Target, a bacterial histidine phosphatase family protein (possibly one domain of it): MLTYKIHILRHGLTQANLEGRYIGRSDPPLCEQGRAQIRELVAECEYPSVQHVYTSPLLRARQTAEMIYPSQEQEAVDKLRELDFGDFEGRTAAQLEHDEAFRAWIAAPPSARTPNGESGTDLLGRAVEALAYIFAQMMEQRMTDVAVVTHGTLIMNLLAAMGLPQRGLLRWNTQPGAGYTLLLTPQMWMRDRKFEVYGQIPFRCM

Starting binder, a nanobody numbered sequentially along its chain: QVQLVESGGGLVQAEGSLRLSCLVSGDILFIDDMGWYRQAPGKQREFVARIIFDIYIKYADSVRGRFTISKDNSKKTLYLQMGSLQPEDTAVYYCRLLLFREYWGQGTQVTVSS

The site spans several target helices and loops. The binder's CDR1 lies against target R167, R171 and Q175, and CDR2 against target L13 and L18. CDR3 reaches target M156, L170 and the stretch from W105 to P110.

All structures and binding outcomes here are computational predictions, not laboratory measurements. Each step makes one or more swaps in the template, the best binder so far, and is compared with it.

Q: Does I28V in CDR1 make the modelled association less stable?

A: Yes, less stable. I28 only grazes target L170 and R171, and the valine variant cannot be placed with confidence, so the contacts offer no explanation. The template keeps I28.

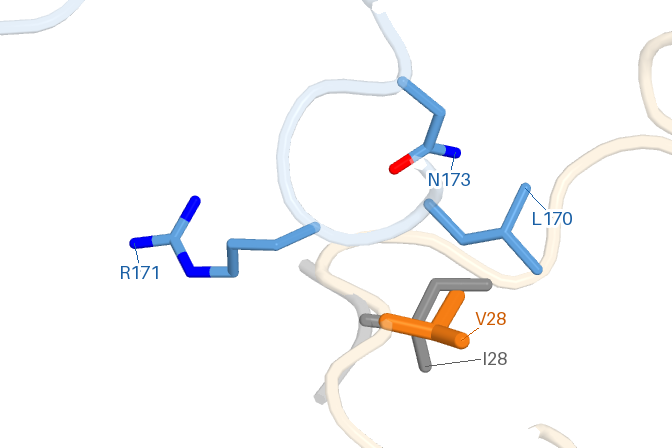
I28V beside target L170, R171 and N173, with the old side chain gray, the new one orange and target residues blue. Here and below, any dashes link polar atoms that lie close in one sampled model; the discussion ignores those that don't recur across predictions.

Q: Does R101L in CDR3 make this a weaker predicted binder?

A: Yes, weaker. R101 hydrogen-bonds to the backbone of target W105, A108 and P109 and rests against W105, I106 and P110. A leucine side chain cannot donate hydrogen bonds, a plausible cause, though the variant's pose is too uncertain to tell. R101 stays.

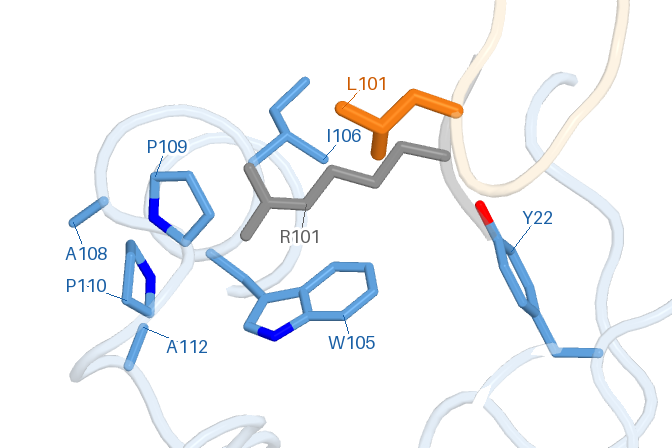
R101L with target Y22, W105, I106 and A108 to P110.

Q: Does L99I in CDR3 hurt or help predicted binding?

A: It helps. Isoleucine keeps leucine's contacts with target L170 and N173 and adds M156, while binder L29 picks up target Y180. Branching closer to the backbone may suit this largely hydrophobic patch. I99 joins the template.

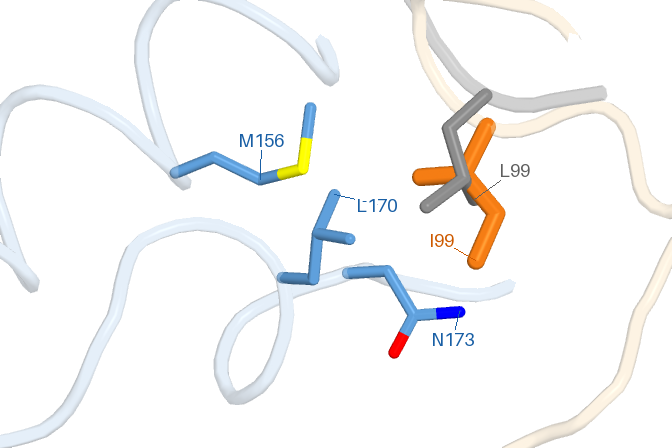
L99I with target M156, L170 and N173.

Q: Is computed binding lower or higher after I52V+F53Y in CDR2?

A: Higher. Valine touches target L18 as isoleucine did. Tyrosine keeps the ring against target L13 and P176, gives up Q175 and gains a hydrogen bond to R10. Binder I55 now reaches target L18, while binder R50 loses its bond to the backbone of target N17. Neither swap can be credited alone, and both are carried forward.

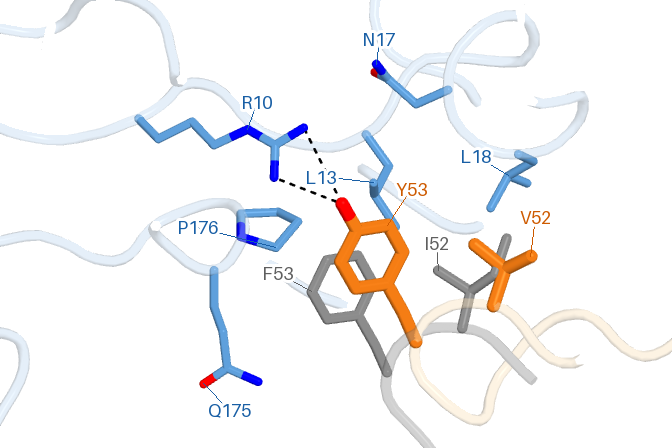
I52V+F53Y with target R10, L13, N17, L18, Q175 and P176.

Q: What does L29F in CDR1 do to predicted affinity?

A: It lowers it. Phenylalanine keeps leucine's contact with target R171 and adds Q200, so touching more of the target is no guarantee of a gain. The rigid ring may be too bulky here. The template is unchanged.

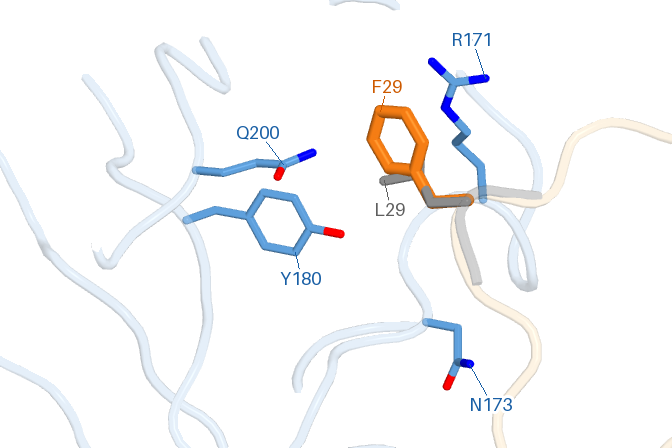
L29F with target R171, N173, Y180 and Q200.

Q: If V52M+E102M were made, in CDR2 and CDR3, would modelled binding suffer?

A: Yes, it would suffer. M52 extends beyond target L18 to L13 and N17, and binder I55 loses L18. Binder M102 keeps glutamate's contact with target A93 and adds target F102. Crowding in CDR2 or the lost charge could be responsible, but the effects cannot be separated. Both swaps are dropped.

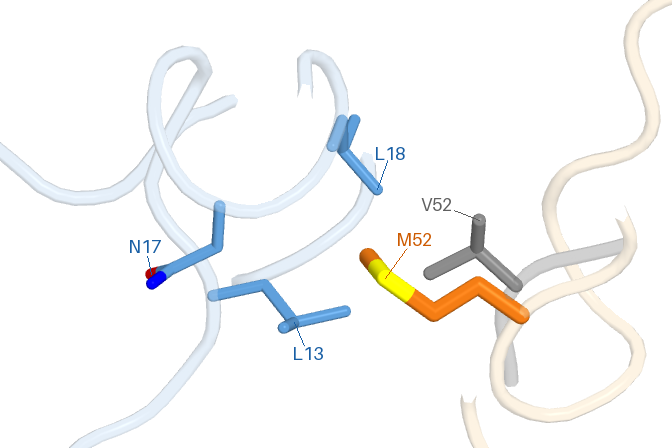
V52M with target L13, N17 and L18.

Q: Does Y56P in CDR2 destabilize the predicted complex?

A: Yes, it does. Y56 leans on target L18, whereas proline makes no lasting contact. Binder I55 also lets go of target L13 and L18, although binder R50 regains its bond to the backbone of target N17. Proline probably both uncovers this hydrophobic patch and bends the loop. Y56 stays.

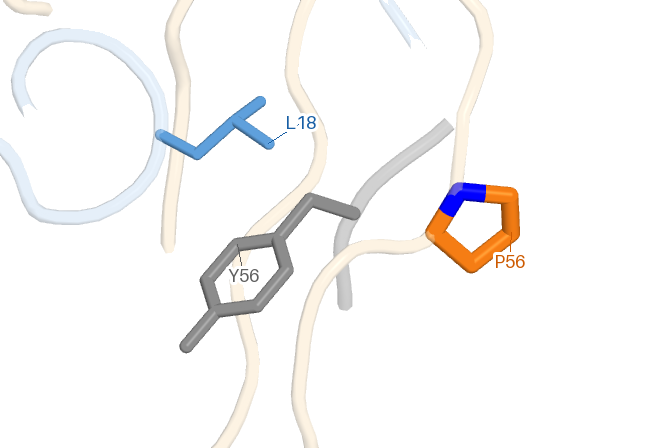
Y56P with target L18.

Q: Is the binder expected to be weaker with D32I in CDR1?

A: Yes, weaker. D32 hydrogen-bonds to target Q175, which isoleucine can only touch. Binder Y53 trades its bond to target R10 for one to Q37, and binder I55 loses target L18. These polar surroundings seem to prefer a hydrogen-bond acceptor, and D32 is retained.

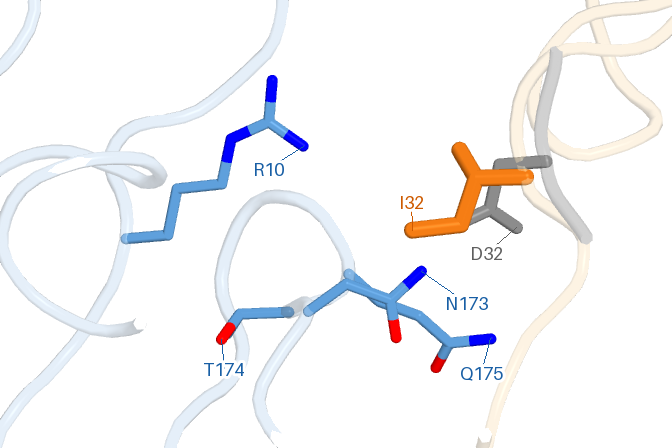
D32I with target R10, N173, T174 and Q175.

Q: In the model, does R101G in CDR3 hurt or help binding?

A: It hurts greatly. The template's arginine hydrogen-bonds to the backbone of target W105, I106, A108 and P109, while glycine merely brushes Y22 and I106. Together with R101L, this suggests a need for a long, positive side chain that can reach the target's carbonyl oxygens. R101 stays.

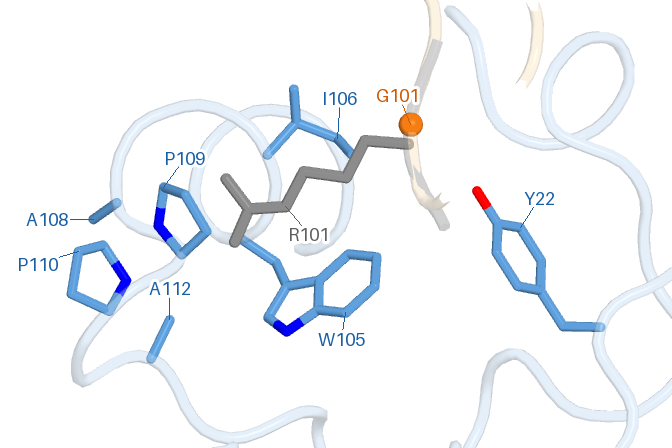
R101G with target Y22, W105, I106 and A108 to P110.

Q: Is predicted binding lower or higher after F100Y+R101P in CDR3?

A: Far lower. F100 lies against target W105 and P110, with a backbone hydrogen bond to Y22. Y100 instead touches target L83, W105, T153, M156 and L169 and bonds to the backbone of P110. P101, however, holds none of arginine's contacts. That loss is the likelier cause, though a paired swap cannot prove it. Neither is kept.

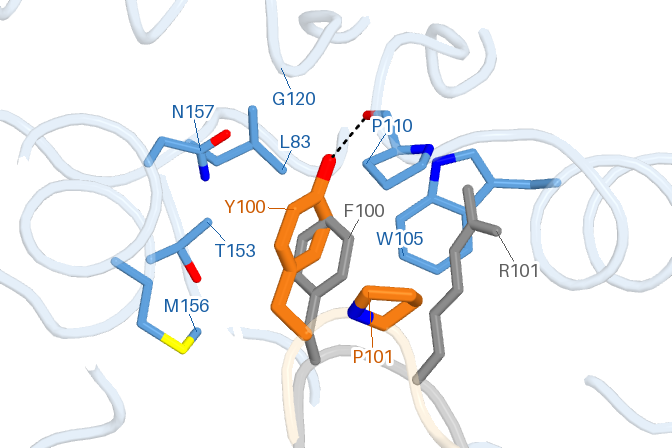
F100Y+R101P with target L83, W105, P110, T153 and M156.

Q: What does F100Y alone do to computed affinity?

A: It leaves it about the same. Tyrosine preserves the backbone bond to target Y22 and the contact with W105, exchanging P110 for L83, F85 and T153. Either ring appears to suit this mostly nonpolar pocket, which points to proline as the previous step's problem. The template keeps F100.

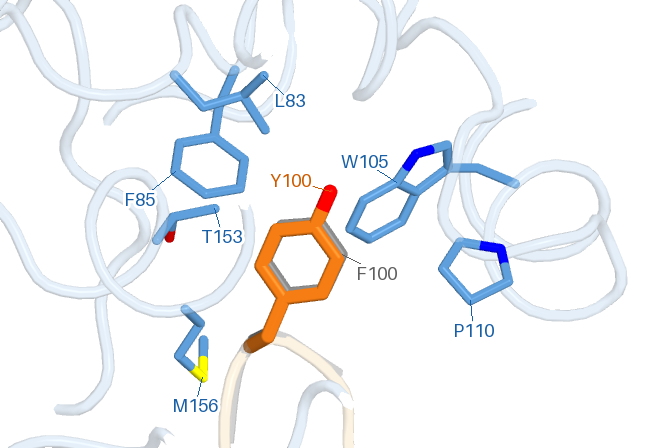
F100Y with target L83, F85, W105, P110, T153 and M156.

Q: Would predicted binding suffer if L29G were made in CDR1?

A: No, it would improve. Leucine's contact with target R171 gives way to a backbone-to-backbone hydrogen bond with L170. Binder F30 forms another with target N173 and settles against T174 and P176. Binder D32 and Y53 lose their bonds to target Q175 and R10 respectively, and binder I55 loses target L18. Small, flexible glycine probably lets the two backbones come close enough to pair. G29 enters the template.

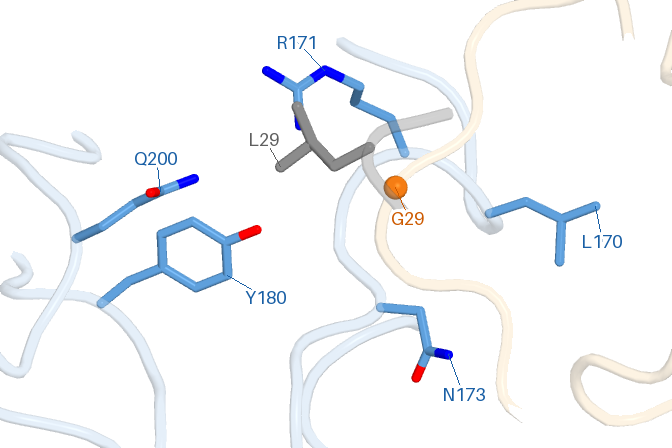
L29G with target L170, R171, N173, Y180 and Q200.

Q: Does G29Y make the computed association less stable?

A: Yes, much less stable. Tyrosine rests on target R171, both new backbone bonds vanish, and binder F30 leaves target T174 and P176. The bonds from binder D32 and Y53 return but do not compensate. As with phenylalanine, bulk here seems to hold the loop away. G29 stays.

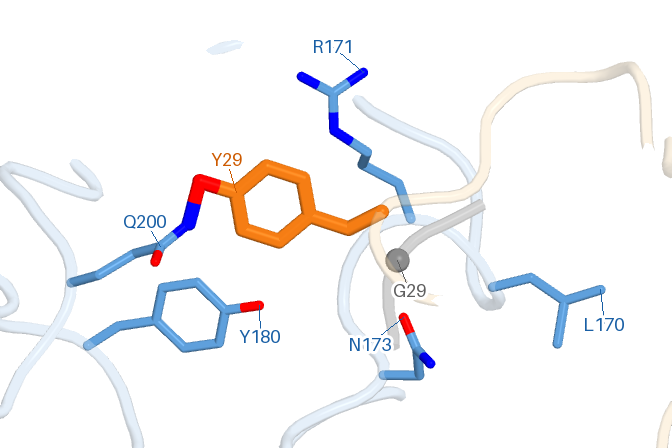
G29Y with target L170, R171, N173, Y180 and Q200.

Q: Does D27P in CDR1 give a weaker binder in the model?

A: Yes, far weaker. D27 forms salt bridges with target R167 and R171. Proline keeps the backbone hydrogen bond to R171 but has no charge to offer. Losing both bridges is the likely cause, perhaps compounded by a stiffer loop. D27 stays.

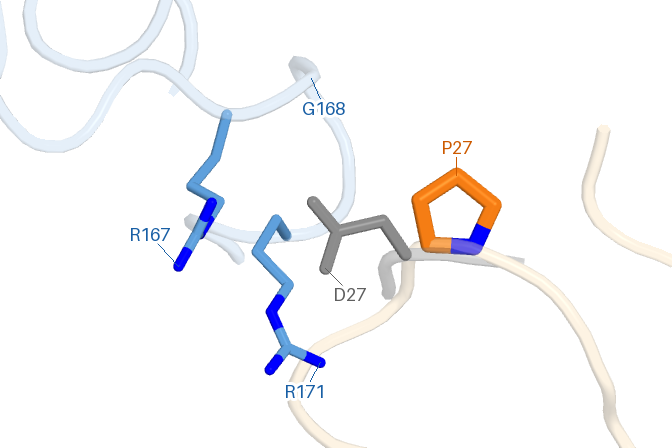
D27P with target R167, G168 and R171.

Q: Does I28L in CDR1 hurt or help predicted binding?

A: Neither; it is about the same. Leucine sits against target L170, where isoleucine only skims L170 and R171. Given the valine result, side-chain size may matter more here than branching. The template keeps I28.

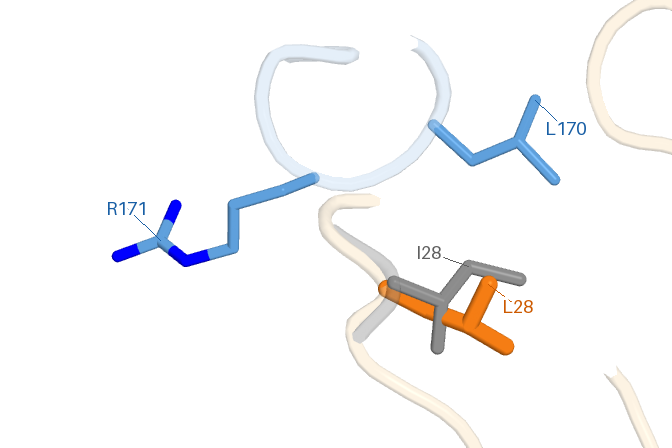
I28L with target L170 and R171.

The best design overall carries L29G+I52V+F53Y+L99I. It is predicted to bind far better than the start, with a confidently modelled interface.

Final sequence: QVQLVESGGGLVQAEGSLRLSCLVSGDIGFIDDMGWYRQAPGKQREFVARIVYDIYIKYADSVRGRFTISKDNSKKTLYLQMGSLQPEDTAVYYCRLLIFREYWGQGTQVTVSS

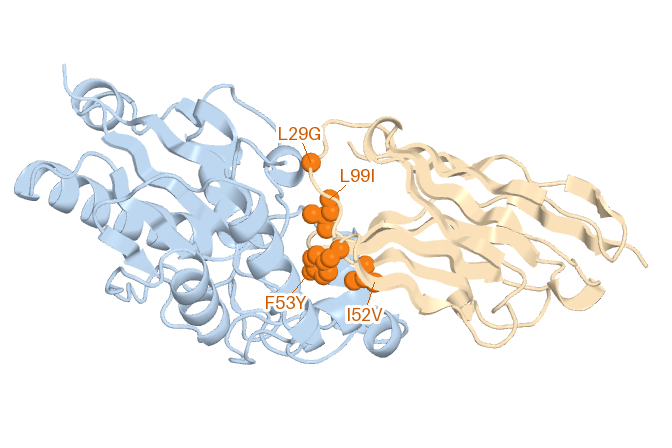
The final complex, with the target pale blue, the binder pale orange and the side chains changed from the start as orange spheres.

For this target, the predictions favor two charged anchors on the binder: aspartate at 27, facing target R167 and R171, and arginine at 101, bonding to the target backbone around W105 to P109. They favor glycine at 29, which appears to let CDR1 pair with the backbone of target L170 and N173. Aspartate is preferred at 32, where in the final model it forms a salt bridge with target R10 and a hydrogen bond to N173.

Among the binder's packing positions, the predictions favor isoleucine at 99 against target M156 and L170, phenylalanine or tyrosine at 100 beside target W105, and isoleucine or leucine at 28. In CDR2 they favor V52 and Y53 as a pair, over target L18 and L13, with tyrosine retained at 56. They argue against aromatic rings at 29, valine at 28, isoleucine at 32, proline at 27 or 56, paired methionines at 52 and 102, and giving up the arginine at 101.